The target is COX assembly mitochondrial protein, from Euphyllophyta: MHPPLTLHKHPACAEIIQEFVKCHEDHPIAKFFGKCTNLKIKLDKCFRLEKEMKRKANFEQSKKMQERLKAQRAARKAQASENPIPE

The starting binder is a nanobody, numbered sequentially along its chain: QVQLVESGGGLVQAGGSLRLSCAASGRILMIIAMGWFRQAPGKEREFVAAITWSRGSTYYADSVKGRFTISRDNAKNTVYLQMNSLKPEDTAVYYCAAPLIVQGSGGTYVDDYWGQGTQVTVSS

Modelled complex:
């Protein structure tokens, strides 16, 4: 069987997702009486943490790209000064 | 955005049958389970039946065993409750409920979702 798309999409939370699924298999009536609520809360926190980690990683990658572009512009400017365009 | 929508309620004579449906719509990443609860006036909401999405395991309250059958259609994100041999004491508002993992505008969430309810009335 293919793994559920959700596990592939959220590998950092996959174990908690599986525990949540197992809890509902083991305690089906109890899901509406709170037996799986702690796992629901834990999973929700995992999704929120994953989102924050992706936001931080994207910010850091954007910052590195801006630094690289700045360095490239400075190198082109320095090269243009060494080889000025003849009039 | 994510909704559970029940249908199939109505008025039926004792001994009759009804089939309830509950469709989950919206950006759903994973259905964990779906189930039915009911509430008669002046009473607490009670569990009726549930089916898990991973194994398809089914569970029933003692008061409905042998008379009600829960099933699912994975392709339609829909659960069904076939209610046979209905009794006046089955009269209630029937609610669909499901723990879902969903994709919202702010990211992925997990929560319990409830439908609006559908009235089932069994006359003698």

All structures and outcomes here are model predictions, untested by experiment.

Q: Does D112Q make the nanobody a better predicted binder?

A: No, a worse one. In the reference, the best design so far, CDR3's Asp112 forms a salt bridge with target Lys40. Glutamine lacks the charge for it, which may explain why this candidate has no reliable pose.

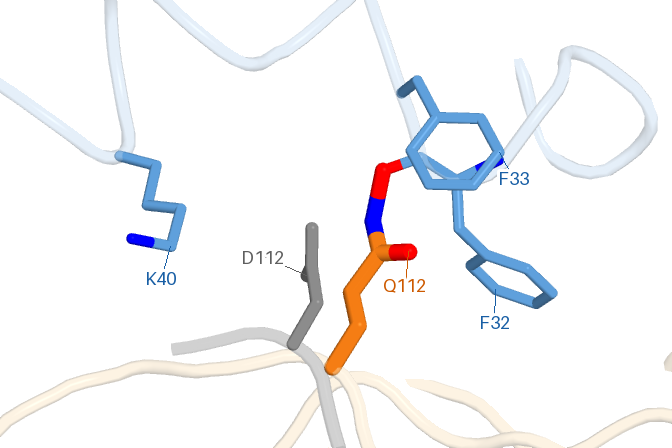
D112Q by target Phe32, Phe33 and Lys40, with the old side chain gray, the new one orange and target residues blue. Dashes in these pictures mark polar contacts in a single prediction; the text follows the consensus of the predictions, so the two can differ.

Q: Should S54M with D112H be considered a gain-of-binding candidate?

A: No, it is predicted to lose binding. CDR2's Ser54 hydrogen-bonds to target Glu25, and methionine has no hydroxyl to offer. Histidine also removes the acid facing target Lys40. The model cannot place the candidate confidently, and either swap could be responsible.

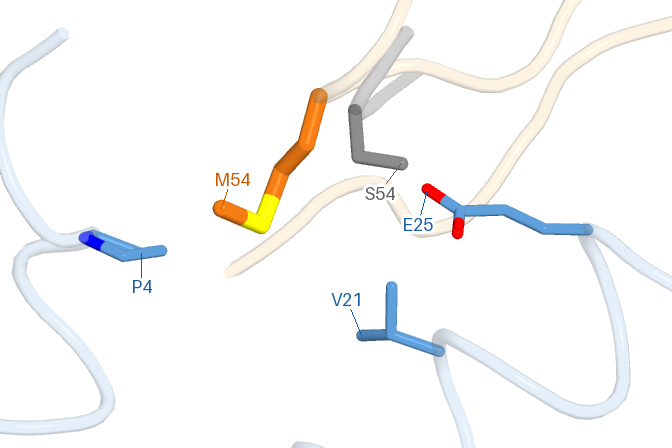
S54M by target Pro4, Val21 and Glu25.

Q: How does M34L with P99L compare with the reference in predicted affinity?

A: It falls far short. CDR1's Met34 has no lasting target contact, while CDR3's Pro99 rests against target His24. Replacing proline may loosen the loop, though the swaps are not separated and no dependable pose emerges.

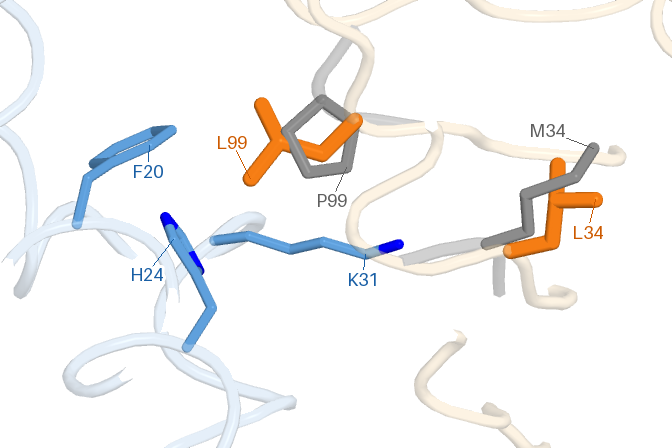
P99L and M34L with target Phe20, His24 and Lys31.

Q: Does Y59E undermine the reference's predicted binding?

A: Yes, severely. CDR2's Tyr59 lies against target Pro28 and hydrogen-bonds to the backbone of target Glu25. The new pose is uncertain, but a carboxylate probably sits poorly between a nonpolar ring and another acid.

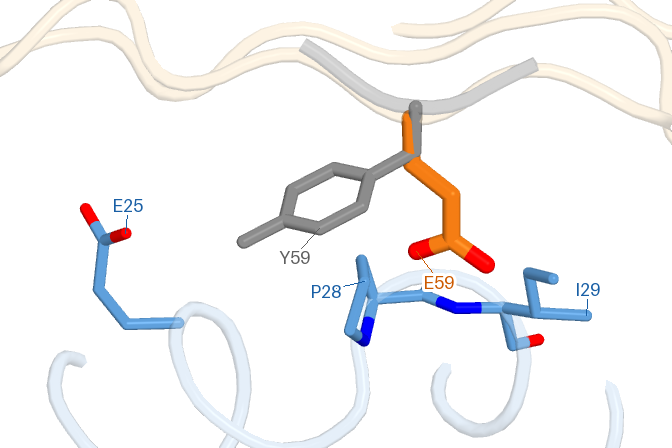
Y59E laid onto the earlier pose, by target Glu25, Pro28 and Ile29.

Q: Do I101T and Y109F make a better predicted binder?

A: No, a much worse one, with no convincing pose. In CDR3, Ile101 nestles against target Thr6, Ile17 and Phe47, while Tyr109 only grazes target Asp44 and Phe47. Smaller, polar threonine may cover that largely greasy patch poorly, but the lost tyrosine hydroxyl could also matter.

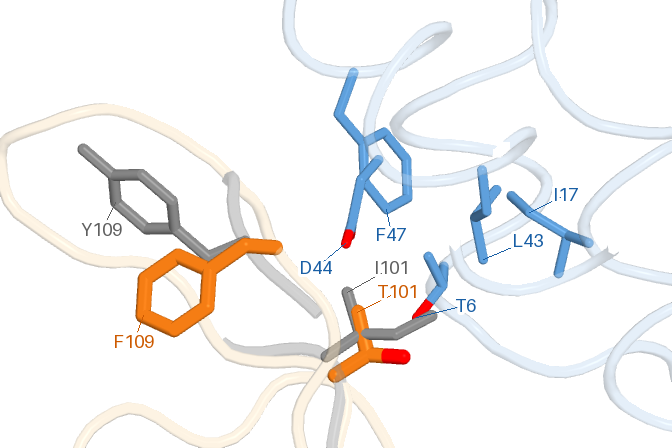
I101T and Y109F with target Thr6, Ile17, Leu43, Asp44 and Phe47.

Q: Is G106Y with D112Q predicted to gain binding?

A: No, it loses heavily and finds no settled pose. CDR3's Gly106 hydrogen-bonds through its backbone to target Lys51. D112Q alone costs less, so tyrosine seems to add harm, perhaps by crowding or stiffening the loop.

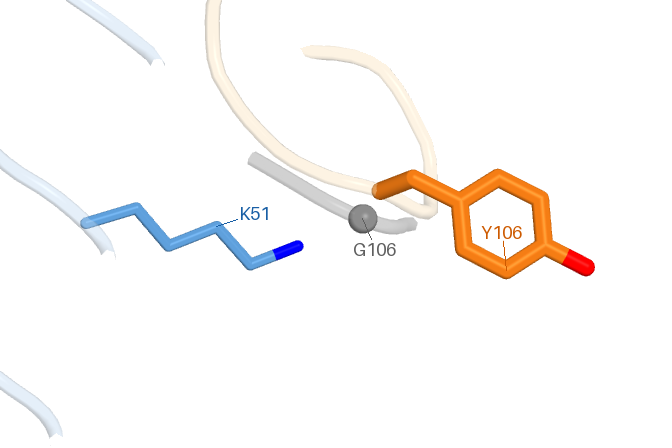
G106Y by target Lys51.

Q: How does I101L compare with the reference in modelled affinity?

A: It falls short, and its placement is uncertain. Leucine matches isoleucine in size and greasiness but branches differently, so the fit against target Thr6, Ile17 and Phe47 probably depends on shape.

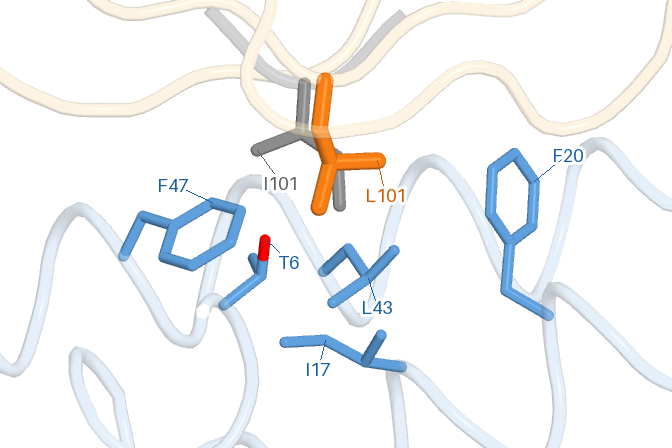
I101L by target Thr6, Ile17, Phe20, Leu43 and Phe47.

Q: Do I32R and S54I undermine the reference's predicted binding?

A: Yes, badly, leaving no trustworthy pose. CDR1's Ile32 sits against target Phe20, Val21 and His24, a mostly nonpolar surface unlikely to welcome arginine. Isoleucine at binder position 54 also cannot supply serine's hydrogen bond to target Glu25. Either change may contribute.

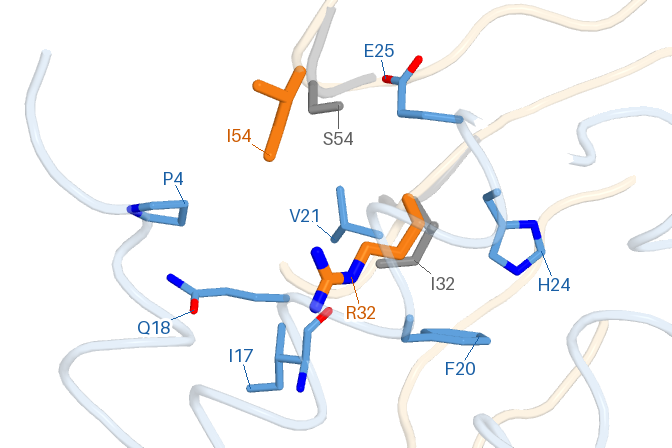
I32R and S54I laid onto the earlier pose, with target Phe20, Val21, His24 and Glu25.

Q: Do M30S and T52N make a better predicted binder?

A: No, it is about the same. CDR1's Met30 leans on target Thr6 and Ile17, whereas Ser30 touches target Pro3 and hydrogen-bonds to Thr6. In CDR2, Asn52 loses threonine's hydrogen bond to target Glu25, and Ser54 trades that partner for the backbone of target Met1. New contacts near the target's N-terminus may offset the losses. The reference stays.

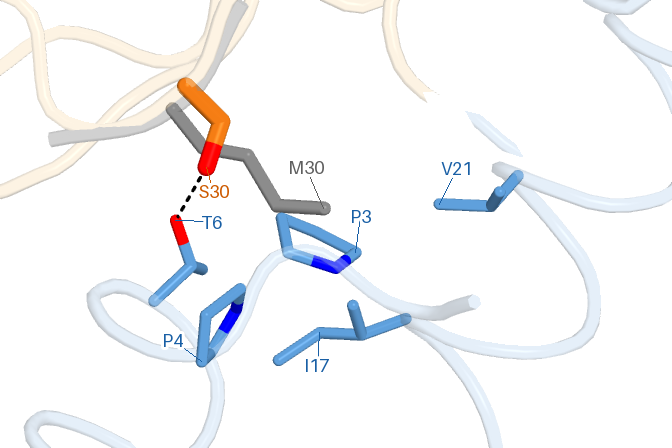
M30S by target Pro3, Thr6 and Ile17.

Q: Should Y59S with A97I be considered a gain-of-binding candidate?

A: Yes, it is predicted to gain binding and becomes the reference. The binder's Ser59 keeps the contact with target Pro28 but gives up tyrosine's hydrogen bond to the Glu25 backbone, so that bond appears dispensable. At the base of CDR3, neither Ala97 nor Ile97 steadily touches the target here. The contacts do not explain the gain or say which swap earns it.

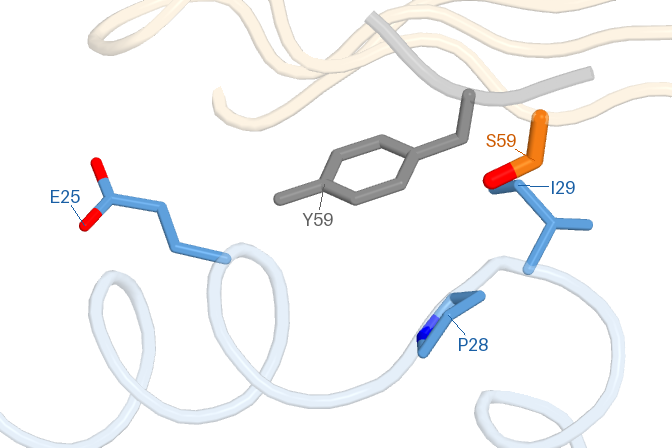
Y59S by target Glu25, Pro28 and Ile29.

Q: How does I101Y compare with the new reference in predicted affinity?

A: It falls far short, with no clear pose. Tyrosine may be too bulky for the spot beside target Ile17 and Phe47. Together with the threonine and leucine candidates, this suggests a close fit to isoleucine.

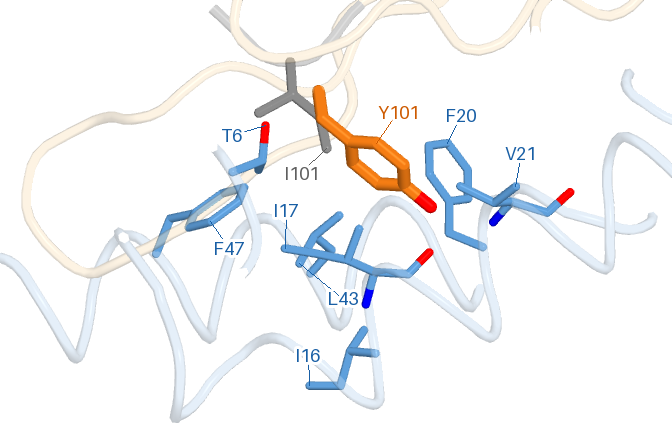
I101Y laid onto the earlier pose, by target Thr6, Ile17, Phe20 and Phe47.

Q: Does T108K undermine the reference's predicted binding?

A: No, it builds on it and is carried forward. CDR3's Thr108 hydrogen-bonds to target His10 and touches target Phe47. Lysine leaves His10, keeps Phe47 and reaches target Glu50 to form a salt bridge. That pairing plausibly outweighs the loss of binder Leu29 and Ile101 contacts with target Thr6, and of binder Gly106's hydrogen bond to target Lys51.

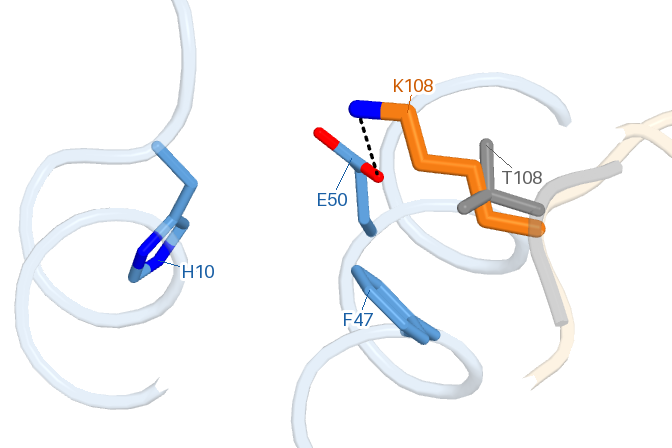
T108K by target His10, Phe47 and Glu50.

Q: Does V110N make a better predicted binder?

A: No, a far worse one. CDR3's Val110 tucks among target Phe20, Lys40, Leu43, Asp44 and Phe47. Burying a polar amide against those rings and carbon chains is probably costly, and the model finds no secure pose.

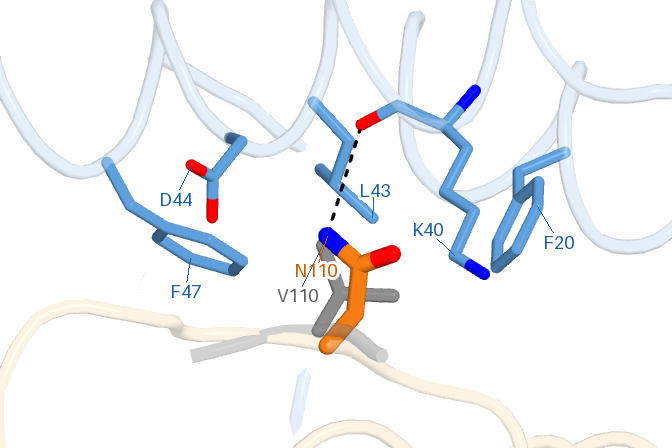
V110N among target Phe20, Lys40, Leu43, Asp44 and Phe47.

Q: Is T52W with P99A predicted to gain binding?

A: No, it loses a great deal, and the pose becomes unreliable. The binder's Thr52 hydrogen-bonds to target Glu25, and its Pro99 meets target His24. Tryptophan may crowd the first site and alanine may relax CDR3, but their effects cannot be told apart.

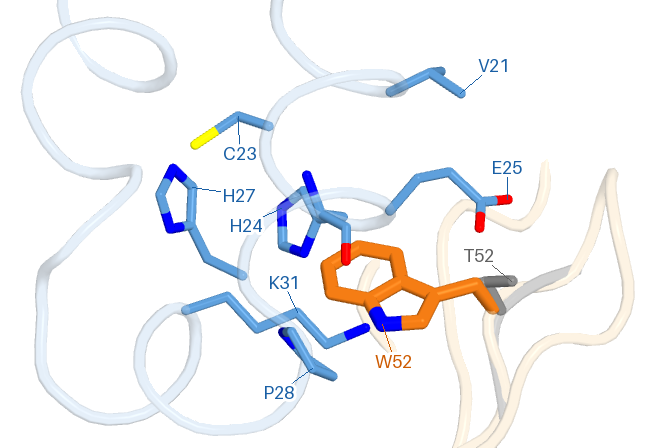
T52W laid onto the earlier pose, by target His24, Glu25, Pro28 and Lys31.

Q: How does A33P with Y109N compare with the reference in computed affinity?

A: It falls far below it, without a firm pose. CDR1's Ala33 only brushes target Lys31, as CDR3's Tyr109 does target Phe47 and Lys51. Such light contacts explain little. Proline may distort the backbone, or the tyrosine ring may support its loop.

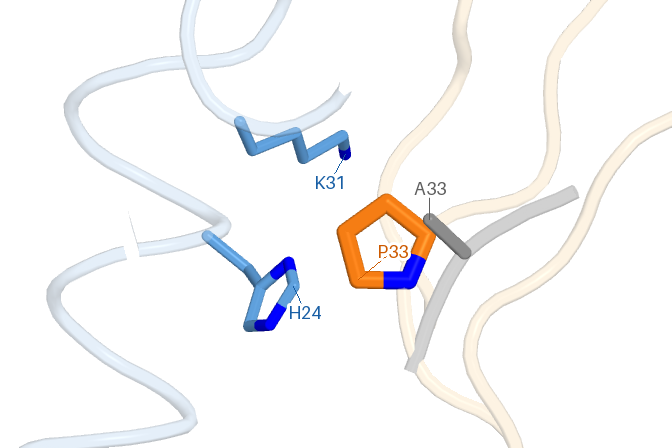
A33P by target His24 and Lys31.

Q: Do I32L and R55D undermine the reference's predicted binding?

A: No, they improve on it, and both are kept. The binder's Leu32 covers target Phe20, Val21 and His24 as isoleucine does. In CDR2, Asp55 gives up arginine's salt bridge and backbone hydrogen bond to target Glu25 and puts a like charge nearby, normally a penalty. However, binder Thr52 gains a hydrogen bond to target Lys31, and binder Ser54 one to Glu25, while Ser59 leaves target Pro28. This resettling may explain the gain, though neither swap can be credited alone.

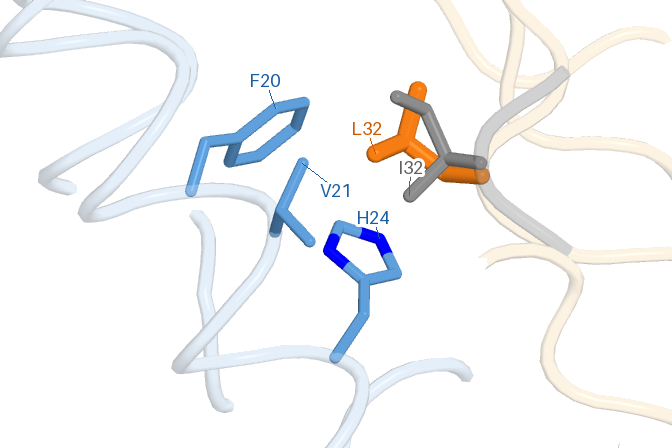
I32L by target Phe20, Val21 and His24.

Q: Do S59Y and G106D make a better predicted binder?

A: No, a much worse one. The binder's Ser59 now touches target Ile29, and tyrosine reaches both Pro28 and Ile29. Yet binder Thr52 and Ser54 lose their packing against target Glu25, and Thr52 its bond to target Lys31. Binder Asp106 makes no lasting contact where glycine skims target Lys51. The large ring may displace CDR2, or CDR3 may need its glycine.

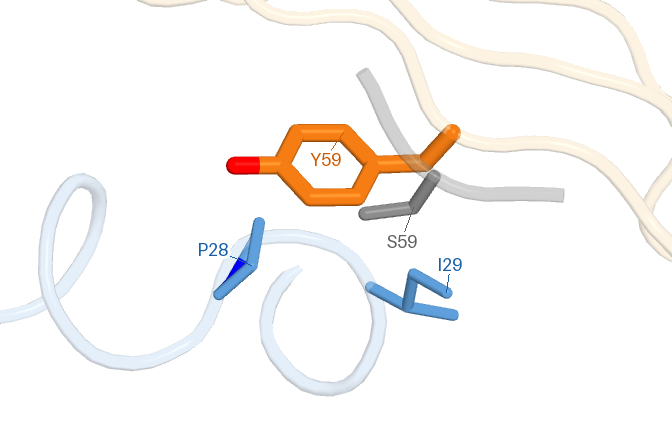
S59Y by target Pro28 and Ile29.

Q: Should A33D be considered a gain-of-binding candidate?

A: No, predicted binding is about neutral, and the swap is not kept. The binder's Ala33 lies at the edge of target Lys31 and Phe32. Aspartate presses against both, forms a salt bridge with Lys31 and hydrogen-bonds to target His24. The cost of burying a charge may cancel this, as may binder Ser54 and Ser59 losing their packing against target Glu25 and Ile29.

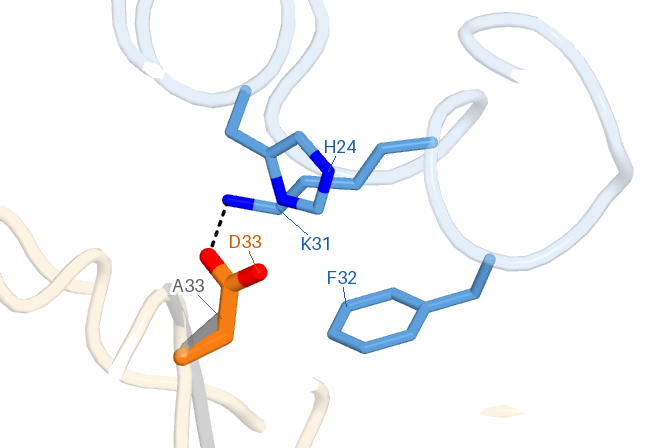
A33D by target His24, Lys31 and Phe32.

The best design carries I32L, R55D, Y59S, A97I and T108K, and is predicted to bind far better than the start, with a confidently modelled interface: QVQLVESGGGLVQAGGSLRLSCAASGRILMILAMGWFRQAPGKEREFVAAITWSDGSTSYADSVKGRFTISRDNAKNTVYLQMNSLKPEDTAVYYCIAPLIVQGSGGKYVDDYWGQGTQVTVSS

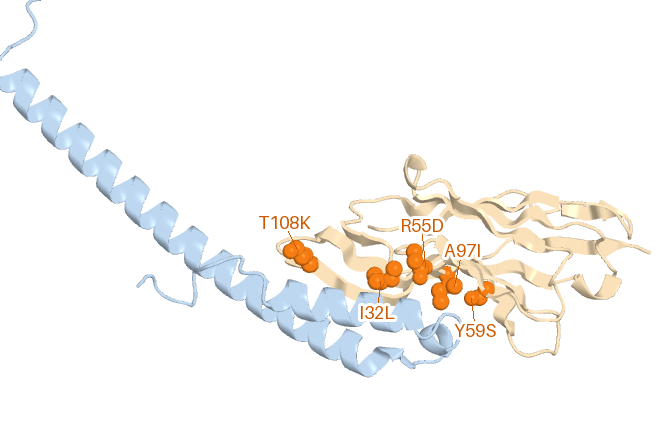
The final complex, with the target pale blue, the binder pale orange and the changed side chains as orange spheres.

Q: What does this target want from a binder?

A: The predictions favor closely fitting nonpolar side chains against its helices: Val110 by target Phe20, Leu43 and Phe47, Ile101 on target Phe47, and leucine or isoleucine at binder position 32 over target Phe20, Val21 and His24. In the final model, binder Phe37, Phe47, Ala50, Ile97 and Pro99 also gather around target Phe32.

Around that core, the predictions favor binder Asp111 and Asp112 paired with target Lys40, and binder Lys108 with target Glu50. Small hydroxyl-bearing residues suit CDR2, with Thr52 and Ser54 by target Lys31 and Glu25, and Ser59 by target Ile29.

They disfavor a polar amide at binder position 110, reshaping Ile101, an acid at 59 and neutralizing Asp112. Replacing Pro99 or Gly106, or adding bulk at 52 or 54, also looks risky, although those swaps appear only in pairs. An added salt bridge does not guarantee better predicted binding, so each swap is best judged together with what its neighbors gain or lose.